Mutating a nanobody against a Bacillaceae polymerase nucleotidyl transferase domain-containing protein

The target was a polymerase nucleotidyl transferase domain-containing protein from Bacillaceae.

Target sequence, possibly a single domain: MKVLEKQIKESKKFLQEEYGIKKIGIFGSYARNEQQDSSDVDILIESEKALGLEFLSIKYYLEDKLGMKVDLATETMLKPQLREQILKEIVYLWDDTE

Starting nanobody, numbered sequentially along the chain: QVQLVESGGALVQPGGSLRLSCAASGFTDPPLGNRWYRQAPGKEREWVAGIFYFPPQTSYEDSVEGRFTISRDDARNTVYLQMNSLKPEDTAVYYCTKSVLDTGRGRVEFYWGQGTQVTVSS

Predicted complex (target, then binder):
Amino acid sequence: MKVLEKQIKESKKFLQEEYGIKKIGIFGSYARNEQQDSSDVDILIESEKALGLEFLSIKYYLEDKLGMKVDLATETMLKPQLREQILKEIVYLWDDTE
Amino acid sequence: QVQLVESGGALVQPGGSLRLSCAASGFTDPPLGNRWYRQAPGKEREWVAGIFYFPPQTSYEDSVEGRFTISRDDARNTVYLQMNSLKPEDTAVYYCTKSVLDTGRGRVEFYWGQGTQVTVSS
């Protein structure tokens, strides 16, 4: 968990400048400290821009930086029945959405 | 067909230095980055350092920062880990990895070497 946090925080300037990412958080098994070695990391983002193909670019970037598979989501992509649970457990690394 | 081969692992005394090499062959996909991991007996594998193409960047785990340096020689398709001020806690099998963009599958693919043993002991 600490290594993932460091790596994502080191990416803040790039993600904000290139993709307008104003908040990013980890949820799922990594947030609950229940992950296995093969687990994907669940990451929630919010951007000040509408994301089209850039969504895949952000996913590839994070997979490269973290060295693992990333399940990337925006809040609107979350299944409604899971949204409340996810938002309760999420660990935001930064949130500039004043 | 694709291959990563680590070399340079050895037995050294505390305070010594080693340079690990990771030679890549057979890769045709666009490269994204390279990493070193290590695994000590009875412990989980841990990330040590990374070097990335876009944007160009290096990154280190806190306990090795200032002592280890990752670098690459693109002409030789080789990545290095210079390890200085070695401690017994650095004893582990060191693995290199390479990430590439698999445009055919639309995802990042990760490749691993077999590992090289580093032992720091008096």

All structures and binding outcomes here were computed, and none was measured.

1. The first candidate changed F to N at position 110, in CDR3, and was predicted to bind far less strongly than the starting design. The phenylalanine ring had rested against target E63, G67 and M68, where a helix gives way to a loop. With asparagine, the nanobody could not be placed reliably, which suggested that a small polar amide was a poor substitute for the broad, nonpolar ring. The starting sequence remained the working design.

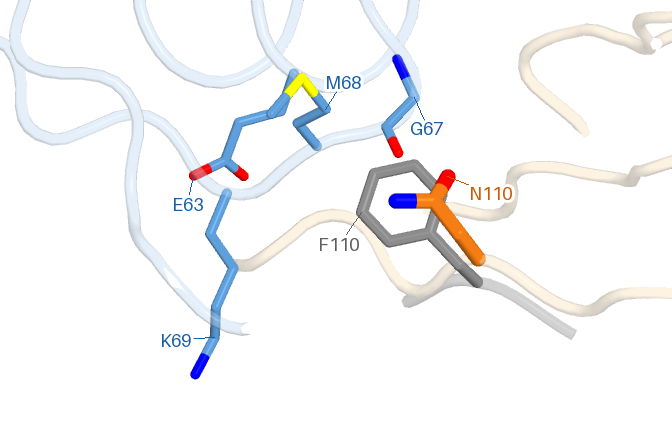
F to N at binder position 110, with the old side chain in gray, the new one in orange, and target E63, G67, M68 and K69 in blue. Each close-up shows one of several predicted models, with close polar atoms joined by dashes; the description keeps to bonds found in a majority of the models.

2. Per the model, F to Y at position 52, in CDR2, probably boosted affinity for the target. The ring still lay against target D64 and K65, and tyrosine added a hydrogen bond to the K65 backbone. Binder G33 also gained a backbone hydrogen bond to target D64. The likely benefit was that a hydroxyl supplied polar anchoring without sacrificing the packing. Y52 entered the working design.

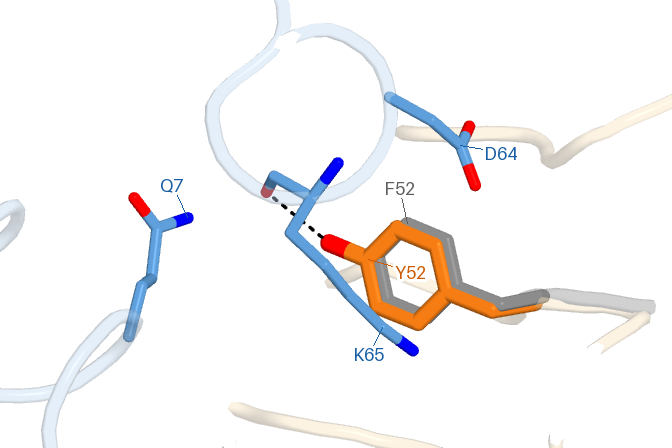
F to Y at binder position 52, with target Q7, D64 and K65.

3. Under G to K at position 33, in CDR1, predicted binding was far worse. Glycine had hydrogen-bonded through its backbone to target D64, whereas the lysine candidate gave no dependable complex. Although lysine could in principle pair with that aspartate, such a close backbone approach may have left no room for a long side chain. G33 stayed.

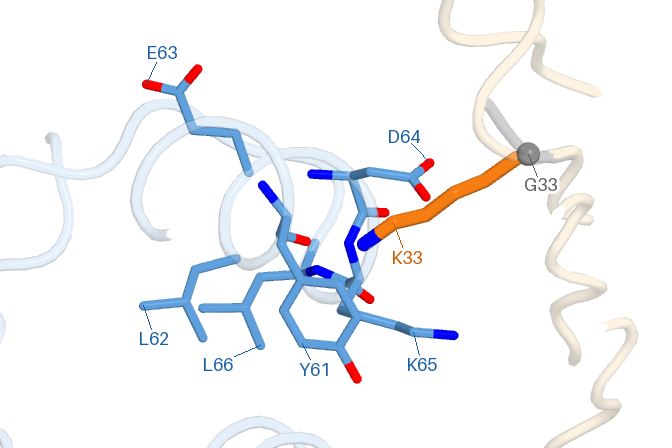
G to K at binder position 33, laid onto the earlier design's pose, with target Y61, L62, E63, D64, K65 and L66.

4. When G to D at position 106, in CDR3, was modeled, the complex was greatly destabilized. The glycine backbone had formed a hydrogen bond with target Y60, and after the mutation the binding arrangement was uncertain. One possible cause was the added negative charge, brought toward a helix that already carried the acidic target residues E63 and D64. The mutation was dropped.

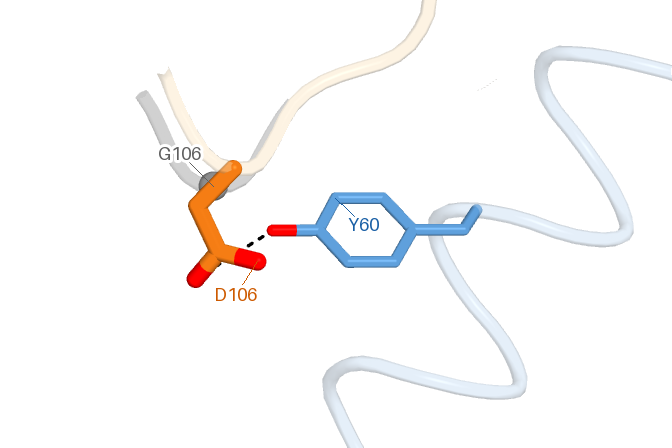
G to D at binder position 106, with target Y60.

5. Introducing Q to D at position 57, in CDR2, gave essentially no shift in predicted binding. The glutamine's hydrogen bond to target K65 became a salt bridge with the same lysine. This apparently traded one polar contact for another of similar worth, perhaps because the cost of stripping water from charged groups offset their attraction. The working design kept Q57.

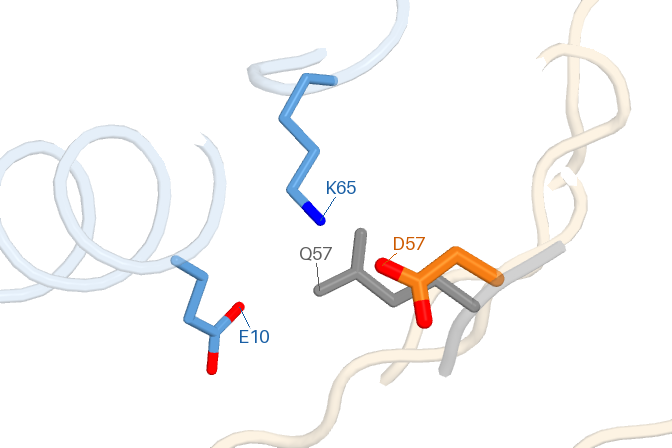
Q to D at binder position 57, with target E10 and K65.

6. Binding was next assessed for Q to K at position 57, and this candidate was predicted to bind much less strongly than the working design. The hydrogen bond from glutamine to target K65 gave way to a complex too uncertain to interpret. Glutamine and aspartate can both accept a hydrogen bond from lysine, but another lysine cannot, and it probably repelled K65 as well. Q57 was retained.

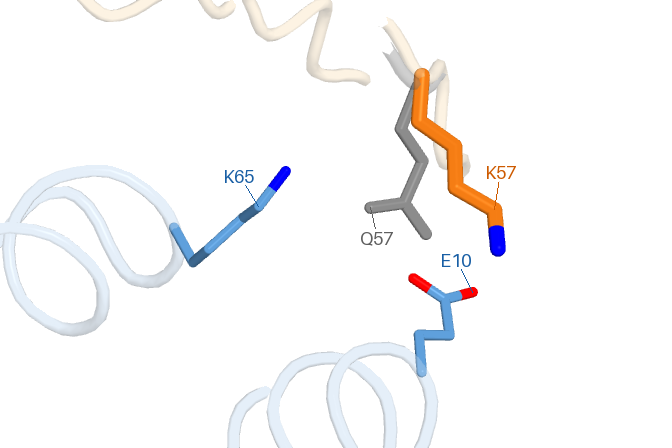
Q to K at binder position 57, laid onto the earlier design's pose, with target E10 and K65.

7. According to the model, V to W at position 108, in CDR3, probably lowered affinity sharply. Valine had nestled against target Y60 and E63 while its backbone hydrogen-bonded to target K69. The tryptophan candidate found no convincing position on the target. A plausible reading was that the site suited a compact hydrophobic group, and that the much larger indole pushed the loop away. V108 stayed.

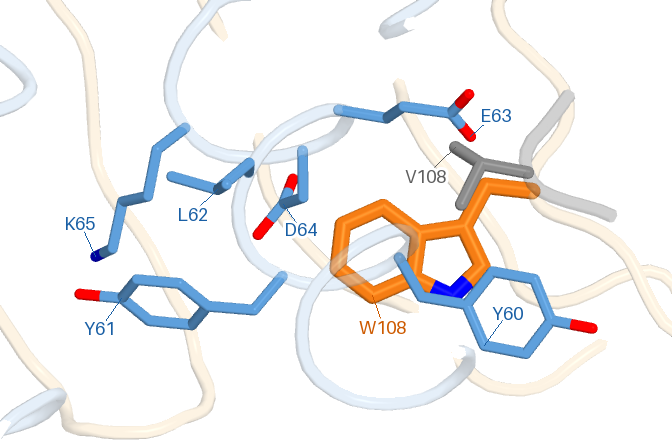
V to W at binder position 108, laid onto the earlier design's pose, with target Y60, Y61, L62, E63, D64 and K65.

8. With Y to E at position 52, computed binding was much worse. Tyrosine had covered target D64 and K65 and hydrogen-bonded to the K65 backbone, while glutamate left no trustworthy interface to examine. The mutation removed the ring common to phenylalanine and tyrosine and put an acid near target D64. Either effect could have outweighed any attraction to the neighboring lysine. Y52 was kept.

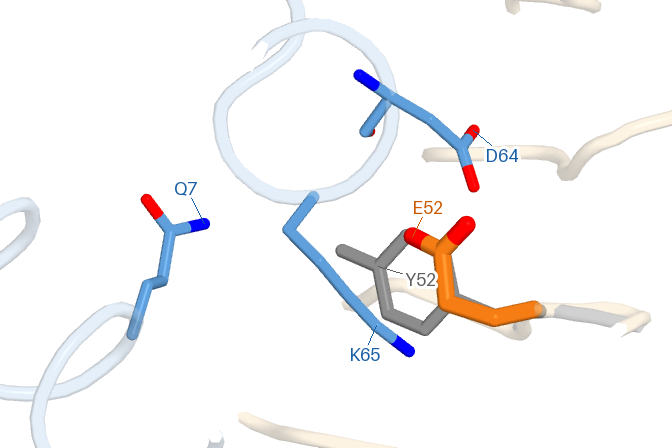
Y to E at binder position 52, laid onto the earlier design's pose, with target Q7, D64 and K65.

9. When F to Q at position 110 was modeled, the complex was severely destabilized. In the working design, the ring touched target E63, G67, M68 and K69, but with glutamine the nanobody's placement became doubtful. Glutamine reaches farther than asparagine and met the same fate, so the missing property was probably the flat hydrophobic face rather than length alone. F110 remained.

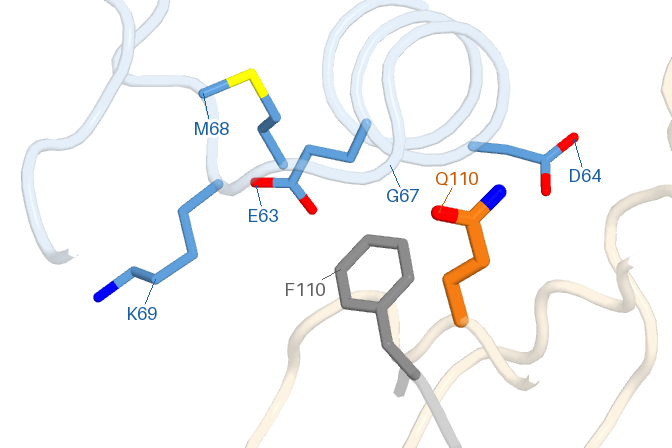
F to Q at binder position 110, with target E63, D64, G67, M68 and K69.

10. Introducing G to P at position 106 brought an improvement in predicted binding. Glycine's backbone hydrogen bond to target Y60 disappeared and proline only grazed that residue, so the contacts did not explain the gain. Proline may have stiffened CDR3 in a shape suited to binding, without the charge that aspartate had added. P106 joined Y52 in the working design.

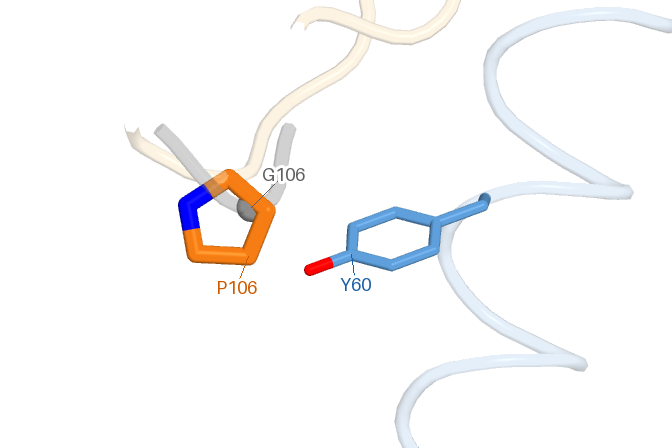
G to P at binder position 106, with target Y60.

11. The candidate with S to R at position 99, in CDR3, was predicted to bind far more weakly than the working design. The serine had hydrogen-bonded to target D64, and no reliable binding geometry emerged with arginine. Binder G33 and Y52 already lay close to that aspartate, so arginine was probably too large to fit despite its complementary charge. S99 stayed.

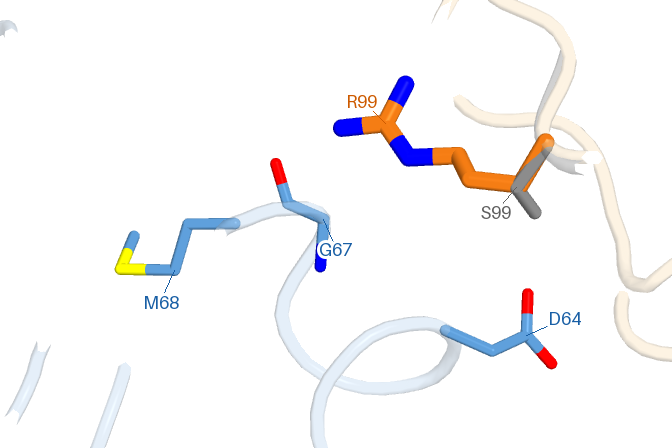
S to R at binder position 99, laid onto the earlier design's pose, with target D64, G67 and M68.

12. Per the model, P to M at position 55, in CDR2, probably cost a great deal of affinity. Proline had sat against the aromatic target residue F14, whereas the methionine candidate had no well-defined fit. Methionine is also nonpolar, so the loss may have come from giving up proline's compact shape or its restraint on the loop. The mutation was not carried forward.

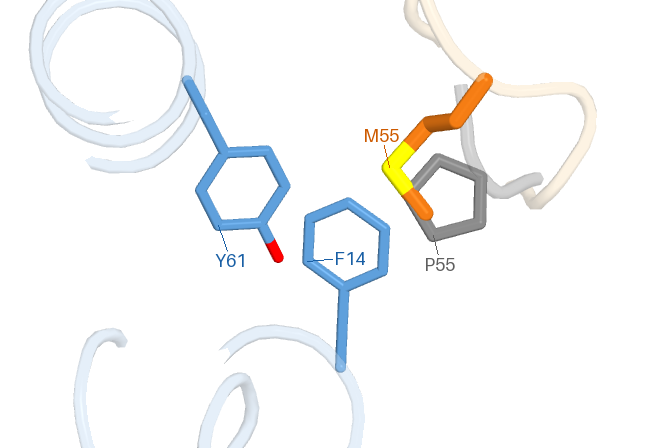
P to M at binder position 55, with target F14 and Y61.

13. Under P to I at position 55, predicted binding was far worse. Replacing the proline that met target F14 again left the complex unresolved. Isoleucine is shorter and less flexible than methionine, but neither ties its side chain back to the backbone. Together, these candidates suggested that the proline ring mattered more than hydrophobicity alone. P55 was retained.

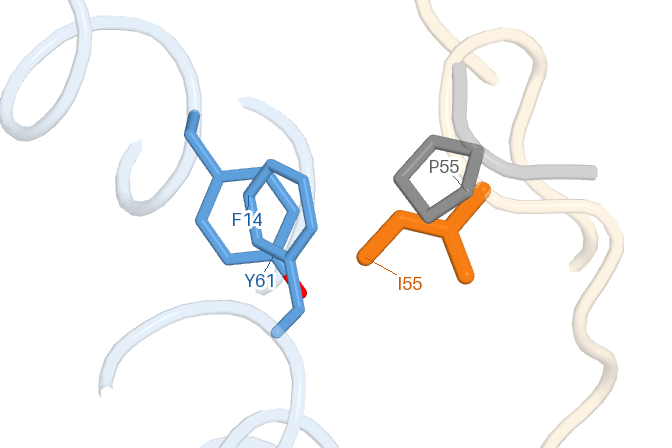
P to I at binder position 55, with target F14 and Y61.

14. When Q to Y at position 57 was modeled, the complex was strongly destabilized. Glutamine had hydrogen-bonded to target K65, and the tyrosine's contacts could not be assigned with confidence. Tyrosine can form hydrogen bonds too, but its rigid ring may have crowded the site or held the hydroxyl beyond the lysine's reach. Q57 stayed.

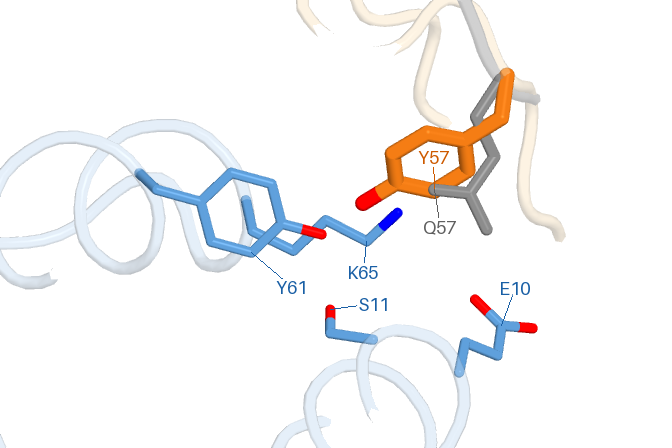
Q to Y at binder position 57, laid onto the earlier design's pose, with target E10, S11, Y61 and K65.

15. Introducing Y to R at position 53, in CDR2, improved predicted binding. Neither residue made a persistent contact with the target, so direct interactions offered no explanation. An effect on loop shape or a longer-range attraction to acidic target residues was possible, though speculative. R53 was carried into the working design alongside Y52 and P106.

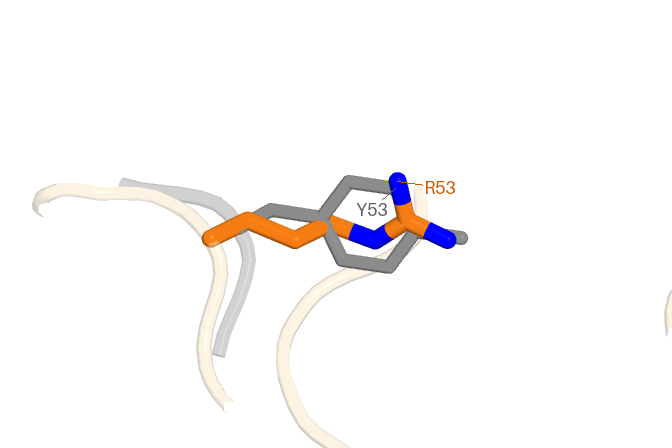
Y to R at binder position 53, with no target residue close enough to be drawn.

16. Binding was assessed for T to I at position 103, in CDR3, and the candidate was predicted to bind about as strongly as the working design. Neither threonine nor isoleucine consistently touched the target, so the extra hydrophobic surface presumably had nothing to settle against. T103 was kept.

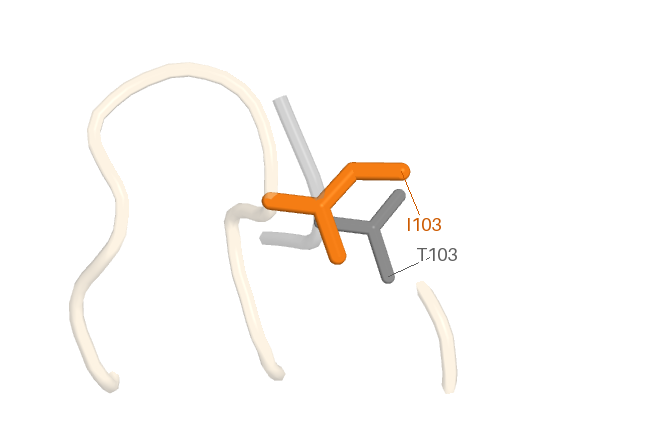
T to I at binder position 103, with no target residue near enough to be shown.

The best design overall was candidate 15, which combined F to Y at position 52, Y to R at position 53 and G to P at position 106. It was predicted to bind far better than the starting nanobody, and its interface was modeled with moderate confidence.

Final sequence: QVQLVESGGALVQPGGSLRLSCAASGFTDPPLGNRWYRQAPGKEREWVAGIYRFPPQTSYEDSVEGRFTISRDDARNTVYLQMNSLKPEDTAVYYCTKSVLDTGRPRVEFYWGQGTQVTVSS

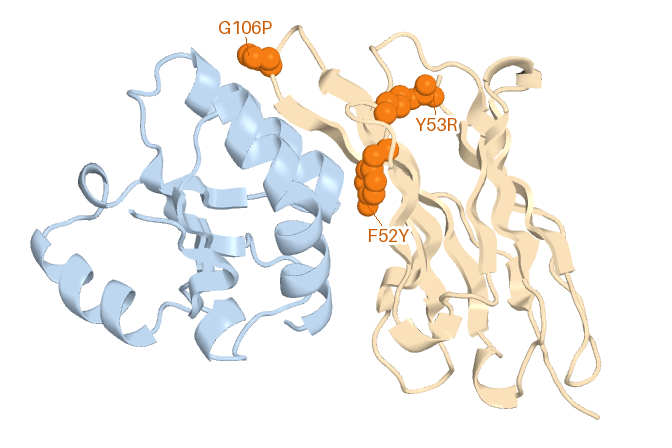
The whole final complex, with the target in pale blue, the binder in pale orange and the side chains that differ from the start as orange spheres.

The predictions favored a binder fitted closely around the target's helix end and adjoining loop, from Y60 to M68, with D64 at the center. Binder L32 and Y52 lay against that aspartate, G33 and S99 hydrogen-bonded to it, and R35 formed a salt bridge with it. Binder L101 and V108 covered target Y60, and binder F110 spanned target E63, G67 and M68. On the target's N-terminal helix, binder W47 met V3 and Q7, binder P55 met F14, binder S59 hydrogen-bonded to E10, and binder D62 paired with K6. Binder L32, R35, W47, S59, D62 and L101 were never mutated, so their importance was inferred from contacts alone.

At the tested binder positions, the predictions favored aromatic rings at 52 and 110, with tyrosine preferred at 52, along with small residues at 33 and 99 and a compact hydrophobic one at 108. Position 57 suited a modestly sized partner for target K65, either glutamine or aspartate. Proline was preferred at 55 and 106 and arginine at 53, although the gains at 53 and 106 came with little or no direct contact. The predictions disfavored trading the rings at 52 and 110 for acids or amides, replacing P55 with other aliphatic residues, placing an acid at 106, and adding aromatic bulk at 57 or 108. They also disfavored long basic side chains at 33, 57 and 99, even where target D64 offered an opposite charge.